User: How does this antibody Fv sit on its target, bovine uteroglobin?

Target: EVCPSLLYVLGNLIAGTPSSFEATLEPFSPDEDMKEATSQLKTLVDTLSPKAKDSMLELMMKIIQSPECA

Starting design: VH: EVQLVQSGAEVKKPGASVKVSCKASGYTFPVYFIHWVRQAPGQGLEWIGGILPFINAAKYRQKFQGRVTMTADTSTSTVYMELSSLRSEDTAVYYCARAGGAGESGHLNYGLDVWGQGTLVTVSS VL: DVQVTQSPSSLSASVGDRVTITCRSSQSLLESDGKNYLSWYLHKPGKAPQLLIYEASNLESGVPDRFSGSGSGTDFTLTISSLQPEDFATYYCMQHRGLLYTFGQGTKVEIK

Computed backbone of the complex, before any changes:
Amino acid sequence: EVCPSLLYVLGNLIAGTPSSFEATLEPFSPDEDMKEATSQLKTLVDTLSPKAKDSMLELMMKIIQSPECA
Amino acid sequence: EVQLVQSGAEVKKPGASVKVSCKASGYTFPVYFIHWVRQAPGQGLEWIGGILPFINAAKYRQKFQGRVTMTADTSTSTVYMELSSLRSEDTAVYYCARAGGAGESGHLNYGLDVWGQGTLVTVSS
Amino acid sequence: DVQVTQSPSSLSASVGDRVTITCRSSQSLLESDGKNYLSWYLHKPGKAPQLLIYEASNLESGVPDRFSGSGSGTDFTLTISSLQPEDFATYYCMQHRGLLYTFGQGTKVEIK
Repeated sequence: EVCPSLLYVLGNLIAGTPSSFEATLEPFSPDEDMKEATSQLKTLVDTLSPKAKDSMLELMMKIIQSPECA
Repeated sequence: EVQLVQSGAEVKKPGASVKVSCKASGYTFPVYFIHWVRQAPGQGLEWIGGILPFINAAKYRQKFQGRVTMTADTSTSTVYMELSSLRSEDTAVYYCARAGGAGESGHLNYGLDVWGQGTLVTVSS
Repeated sequence: DVQVTQSPSSLSASVGDRVTITCRSSQSLLESDGKNYLSWYLHKPGKAPQLLIYEASNLESGVPDRFSGSGSGTDFTLTISSLQPEDFATYYCMQHRGLLYTFGQGTKVEIK
């Protein structure tokens, strides 16, 4: 069973704002090192082209809909 | 051409539920957030909530939490908004809208660029 | 919750007038990515809202260049440089910085 919270976190990593992404993490009480690391990751993801972001989301959709995750 | 087409007008009694559909075409449906916005008579626009279709995950304004459910069916490129325990104050035109824009990296969150035609929901005794 | 307040609530103007509408947010809408998550919409009765300006200052495709947006952080302005007959409508700003979105209360622009 795929964790809905993880999917929501990943969706906002790619498609969300820095603040929306951070908000998806708050229920899990990240410490300062975790916040710094995920903030750096968000910054890097946001440098990707629109095509790259679309491709990543499409691949995530294929993975989620695959028999492996059903 | 990107389009969002909504289901037709509804008349409901207080206490009932309504389910409005929003069918998308002309773009990669599952990867764009779809938001629902309403306008009651004489009032401004009010955001209800939003859904990311491919993960079927939604967030709602606190006011609607517990009464609204948003779902998506990727096989038909359709999102649904169901509002329960209807009251006369829920009489409004309900819009679905896509979050996105003209193709910058944030095609997923820089404004509500495509809107459905609206669905009038009337709640009357 | 982030509050967004527009000013004025309504105004009367003539064709050709310059119109300015302001939007103030209770929290900064400027993100660490350098973008302001504020958009402007036009809404006429019986029609769906129309996106005019995204990221505070970017003109949406197909929107006439008499519309412009400015501002950053908490204070934003929509300007119509020369009002046209089709511009009489209600205008809304919307903040969408986080997971929850907020519209301003609207500004009705009426013919004088």

Reply: H: and L: mark the heavy and light chains, each numbered sequentially; target residues have no prefix. CDR-H1 and CDR-H2 cover a largely hydrophobic helical surface including Leu7, Tyr8, Leu57 and Met61. CDR-H3 meets Ala15 and Thr17, while the light chain gathers around Thr17, Pro18 and Ser19. All structures and binding effects here are computed, not measured.

User: The first round changes H:His107 to Leu and L:Glu31 to Asp. The histidine has no stable contact; the glutamate lies against Pro18 and hydrogen-bonds to Ser19's backbone and side chain. What happens?

Reply: Computed binding goes up, making this the running best. H:Leu107 grazes Asp46 and Lys53, and L:Asp31 keeps the glutamate's contacts. A shorter side chain may hold those bonds with less flexibility, though neither substitution is isolated.

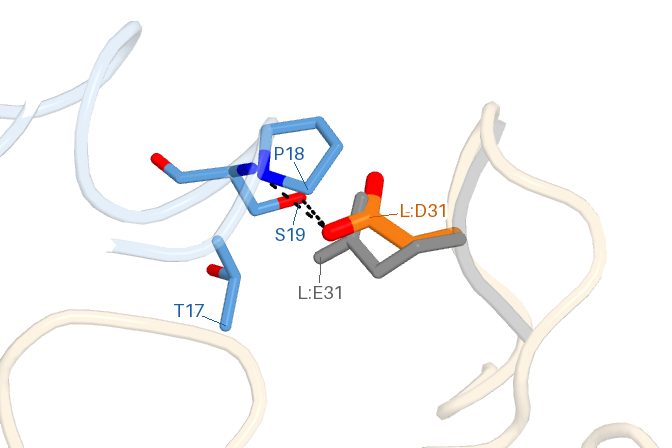
L:Glu31 to Asp beside Thr17, Pro18 and Ser19, with the old side chain gray, the new orange and the target blue. Only one of the repeated predictions is pictured each time, with dashes for its possible hydrogen bonds; a bond that most other predictions lack is treated as absent in the text.

User: What about L:Asp31 to Met with L:Leu99 to Gln? The aspartate bonds to Ser19, and the leucine rests against Tyr8, Ser20, Ala23 and Thr24.

Reply: Computed binding goes down sharply, and no reliable pose emerges. Methionine probably cannot replace the hydrogen bonds, and polar glutamine may suit leucine's niche poorly.

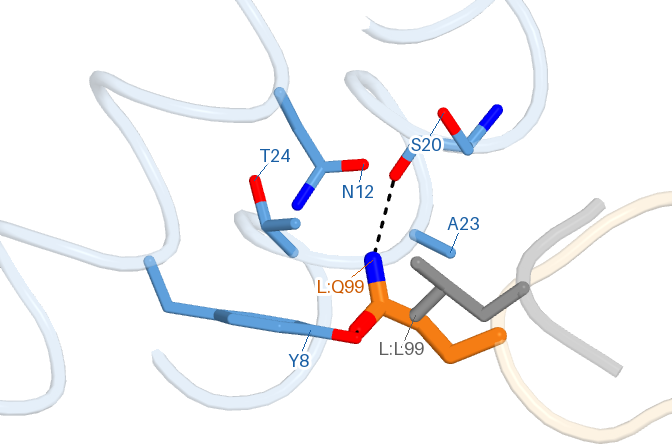
L:Leu99 to Gln among Tyr8, Ser20, Ala23 and Thr24.

User: In CDR-H3, H:Leu108 touches Ala15, and H:Asn109 skims Ala15 and Thr17. How do H:Leu108 to Ser and H:Asn109 to Tyr fare?

Reply: With these, computed binding goes up, and both join the running best. H:Ser108 hydrogen-bonds to Ala15's backbone through its own backbone and hydroxyl, while H:Tyr109 leans on Thr17. Satisfying exposed backbone and adding ring packing could both contribute.

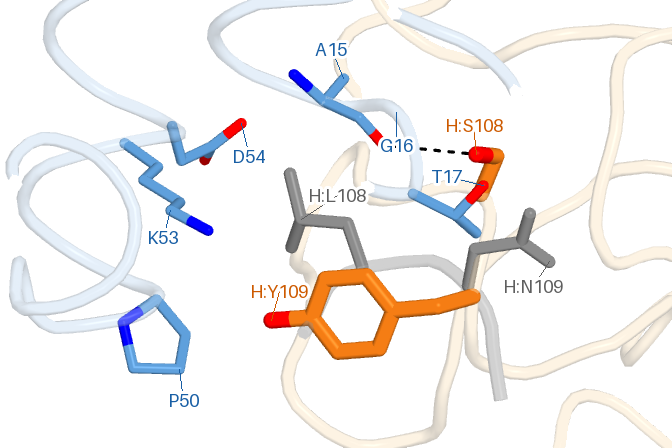
H:Leu108 to Ser and H:Asn109 to Tyr near Ala15, Gly16 and Thr17.

User: And L:Asp31 to Val alone, at the contact with Pro18 and Ser19?

Reply: Computed binding goes down steeply, leaving no trustworthy pose. Valine's side chain cannot accept hydrogen bonds, which suggests that those to Ser19 anchor the interface.

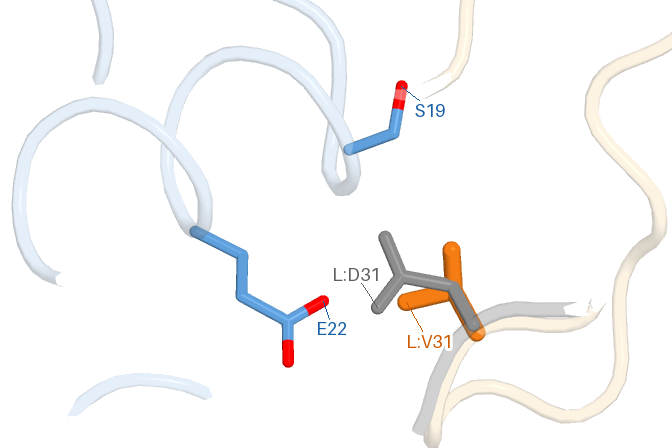
L:Asp31 to Val near Ser19 and Glu22, with the old binder overlaid on the new pose.

User: H:Ile55 contacts Leu7 and Tyr8, and L:Tyr37 contacts Thr17. What follows from H:Ile55 to Trp with L:Tyr37 to Met?

Reply: Computed binding goes far down, and the antibody's placement becomes uncertain. Tryptophan may crowd the helix, or Thr17 may need the tyrosine ring's support.

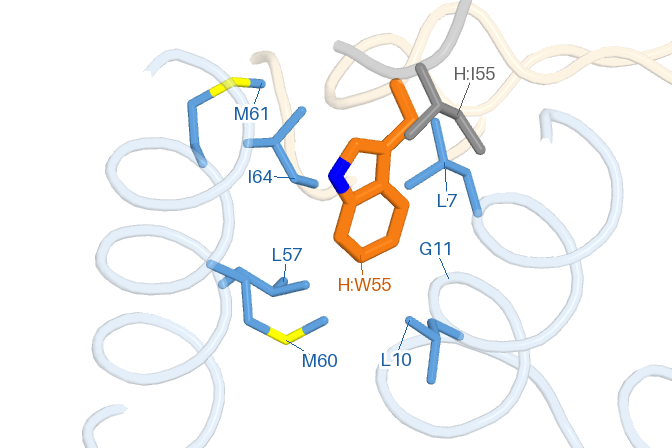
H:Ile55 to Trp with Leu7, Gly11, Leu57 and Met60.

User: Suppose we change H:Thr28 to Ser and H:Ser108 to Leu? The threonine touches and hydrogen-bonds to Glu58; the serine bonds to Ala15.

Reply: That sends computed binding down. H:Ser28 keeps the bond but loses the packing, H:Leu108 trades the Ala15 bonds for contact with Lys53, and H:Tyr109 gains Pro50. Either loss could be responsible.

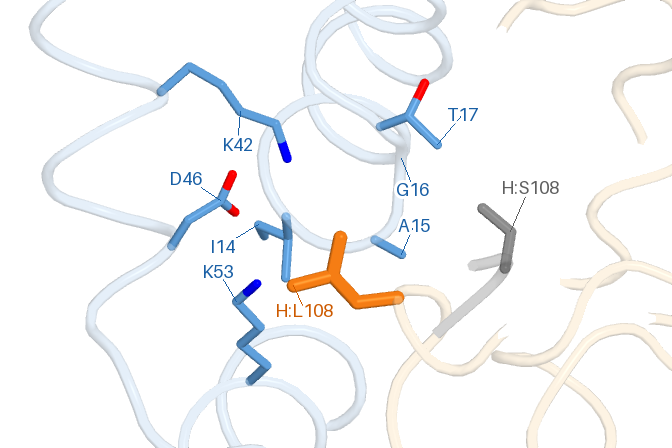
H:Ser108 to Leu near Ala15 and Lys53, with the old binder overlaid on the new pose.

User: H:Leu107 now sits against Ala15 and Lys53. What does reverting H:Leu107 to His do?

Reply: Computed binding stays about level, so the running best keeps leucine. Histidine hydrogen-bonds to Asp54 and touches Leu57, while H:Thr28 loses its packing against Glu58 and H:Lys59 leaves Tyr8. Gains and losses plausibly cancel.

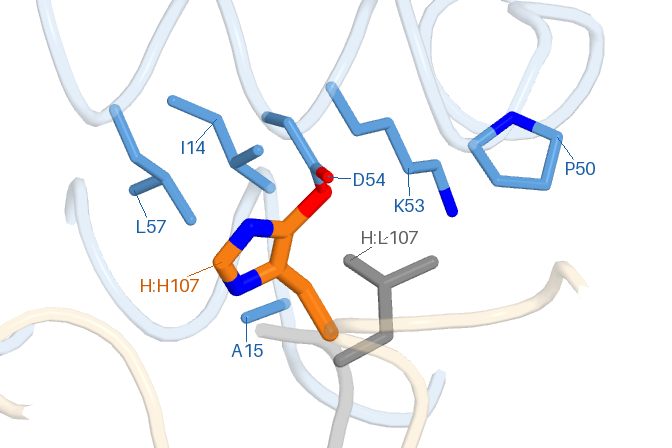
H:Leu107 to His near Ala15, Lys53, Asp54 and Leu57.

User: How about L:Asp31 to Ser with L:Arg97 to Thr? Both old side chains bond to Ser19, and the arginine's backbone bonds to Thr17.

Reply: Computed binding probably goes down, and the running best stands. L:Ser31 only brushes Pro18 and Ser19; L:Thr97 keeps just the backbone bond. Losing the Ser19 bonds may outweigh new heavy-chain contacts with Asp54 and Glu58.

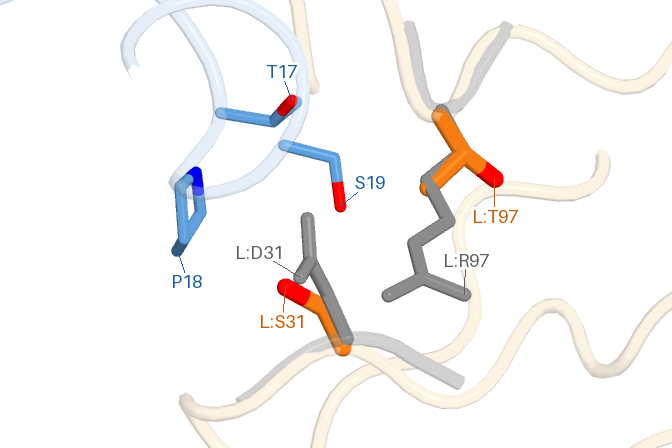
L:Asp31 to Ser and L:Arg97 to Thr beside Thr17, Pro18 and Ser19.

User: This round pairs H:Leu52 to His, where leucine grazes Gly11, with L:Asp31 to Gln, where aspartate holds Ser19. The result?

Reply: Computed binding goes down heavily, with no dependable pose to inspect. Glutamine resembles the original glutamate but is neutral, so the carboxylate may matter. A polar histidine near Gly11 could also be responsible.

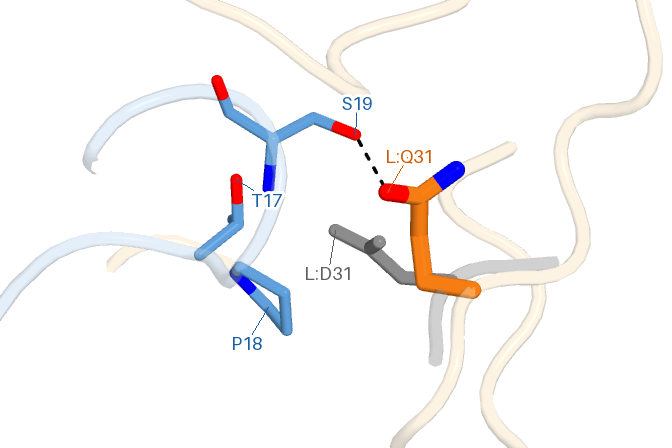
L:Asp31 to Gln beside Thr17, Pro18 and Ser19.

User: H:Phe54 nestles against Met60, Met61 and Ile64. What comes of H:Phe54 to Trp?

Reply: Here computed binding goes down. Tryptophan keeps those neighbors and adds Leu7, so contacts alone don't explain it. The larger ring may fit less comfortably.

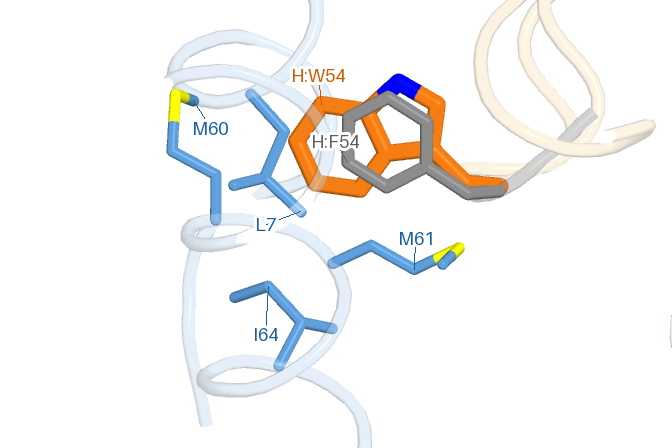
H:Phe54 to Trp among Leu7, Met60, Met61 and Ile64.

User: And H:Val31 to Tyr with H:Phe33 to Trp? Valine meets Leu57 and Met61; phenylalanine lightly touches Tyr8, Asn12 and Ala15.

Reply: The pair takes computed binding down. H:Tyr31 exchanges Met61 for Glu58, H:Trp33 presses on Tyr8, and H:Thr74 reaches Met61. However, H:Thr28, H:Phe54 and H:Lys59 lose packing against Glu58, Ile64 and Tyr8, respectively, suggesting that the bulk displaces neighbors.

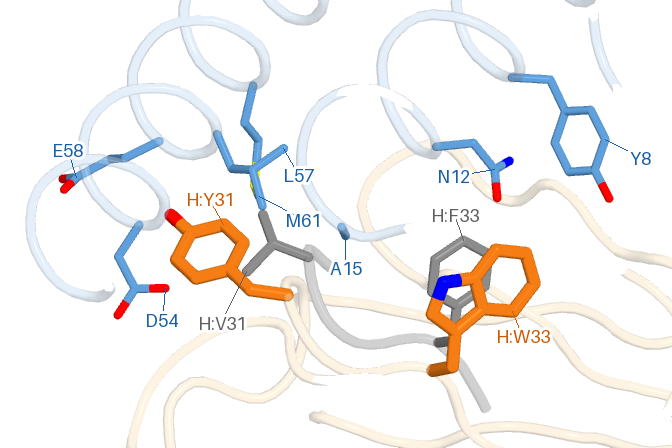
H:Val31 to Tyr and H:Phe33 to Trp near Tyr8, Leu57, Glu58 and Met61.

User: What of H:Ser108 to Ile with L:Arg97 to Ser? The old side chains bond to Ala15 and Ser19, respectively.

Reply: Computed binding goes down. Backbone bonds to Ala15 and Thr17 survive, and H:Ile108 touches Gly16, but both side-chain bonds vanish. The new packing apparently cannot compensate.

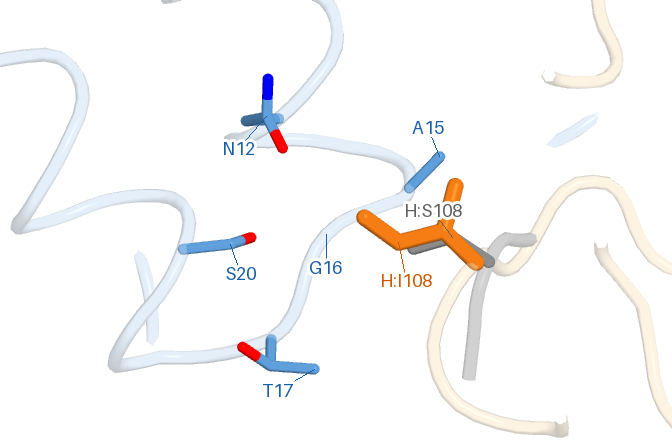
H:Ser108 to Ile beside Ala15, Gly16 and Thr17.

User: H:Gly106 skims Ala15 and Asp54, while H:Tyr109 rests on Thr17. How do H:Gly106 to Arg and H:Tyr109 to Val compare?

Reply: Against the running best, computed binding goes down. H:Arg106 forms a salt bridge with Asp54, but H:Val109 makes no lasting contact. Losing the ring, or glycine's flexibility, may cost more than the bridge provides.

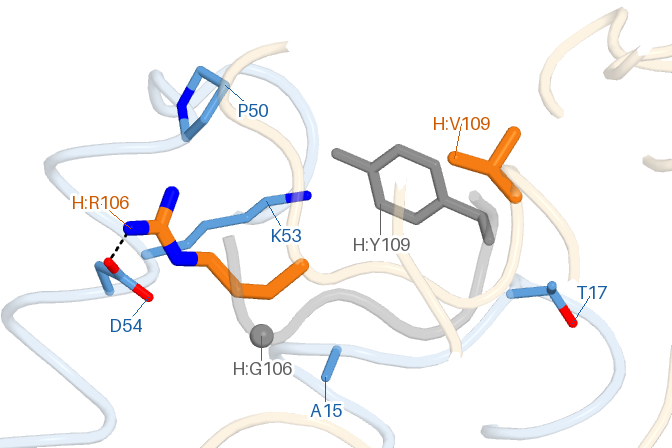
H:Gly106 to Arg and H:Tyr109 to Val near Ala15, Thr17 and Asp54.

User: And H:Glu104 to Gly, where the glutamate has no consistent target contact?

Reply: Computed binding goes up, and the substitution is kept. H:Gly104 only brushes Asp54, which explains little. Removing a negative charge near that aspartate may ease repulsion, or glycine may let the loop settle.

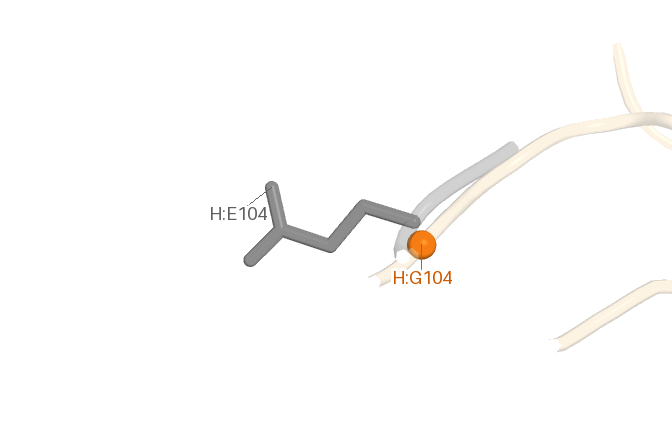
H:Glu104 to Gly, with no target residue close enough to draw.

User: Which design comes out best overall?

Reply: The one combining H:Glu104 to Gly, H:His107 to Leu, H:Leu108 to Ser, H:Asn109 to Tyr and L:Glu31 to Asp. Its computed binding is far above the start's, with moderate confidence in the modelled interface.

Final design: VH: EVQLVQSGAEVKKPGASVKVSCKASGYTFPVYFIHWVRQAPGQGLEWIGGILPFINAAKYRQKFQGRVTMTADTSTSTVYMELSSLRSEDTAVYYCARAGGAGGSGLSYYGLDVWGQGTLVTVSS VL: DVQVTQSPSSLSASVGDRVTITCRSSQSLLDSDGKNYLSWYLHKPGKAPQLLIYEASNLESGVPDRFSGSGSGTDFTLTISSLQPEDFATYYCMQHRGLLYTFGQGTKVEIK

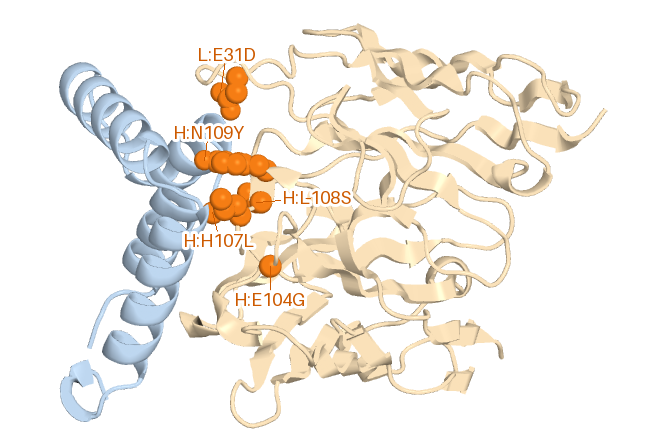
The final complex, with the target pale blue, the binder pale orange and substituted side chains as orange spheres.

User: So what does this target want from a binder?

Reply: The predictions favor a polar anchor at Ser19: a carboxylate such as L:Asp31, supported by L:Arg97. On the helices they favor moderately sized hydrophobic side chains, as at H:Val31, H:Phe54, H:Ile55 and L:Leu99.

In CDR-H3, they favor glycine at H:104, a small hydrogen-bond donor at H:108 and tyrosine at H:109, while H:107 accepts leucine or histidine. In the final model, H:Ser105 and H:Gly106 bond to Asp54, and H:Tyr109 bonds to Gly16, Asp46 and Lys53.

Many of these preferences rest on paired substitutions and remain tentative. The clearest things to avoid are a nonpolar replacement for L:Asp31 and extra aromatic bulk against the helices, even when it adds contacts.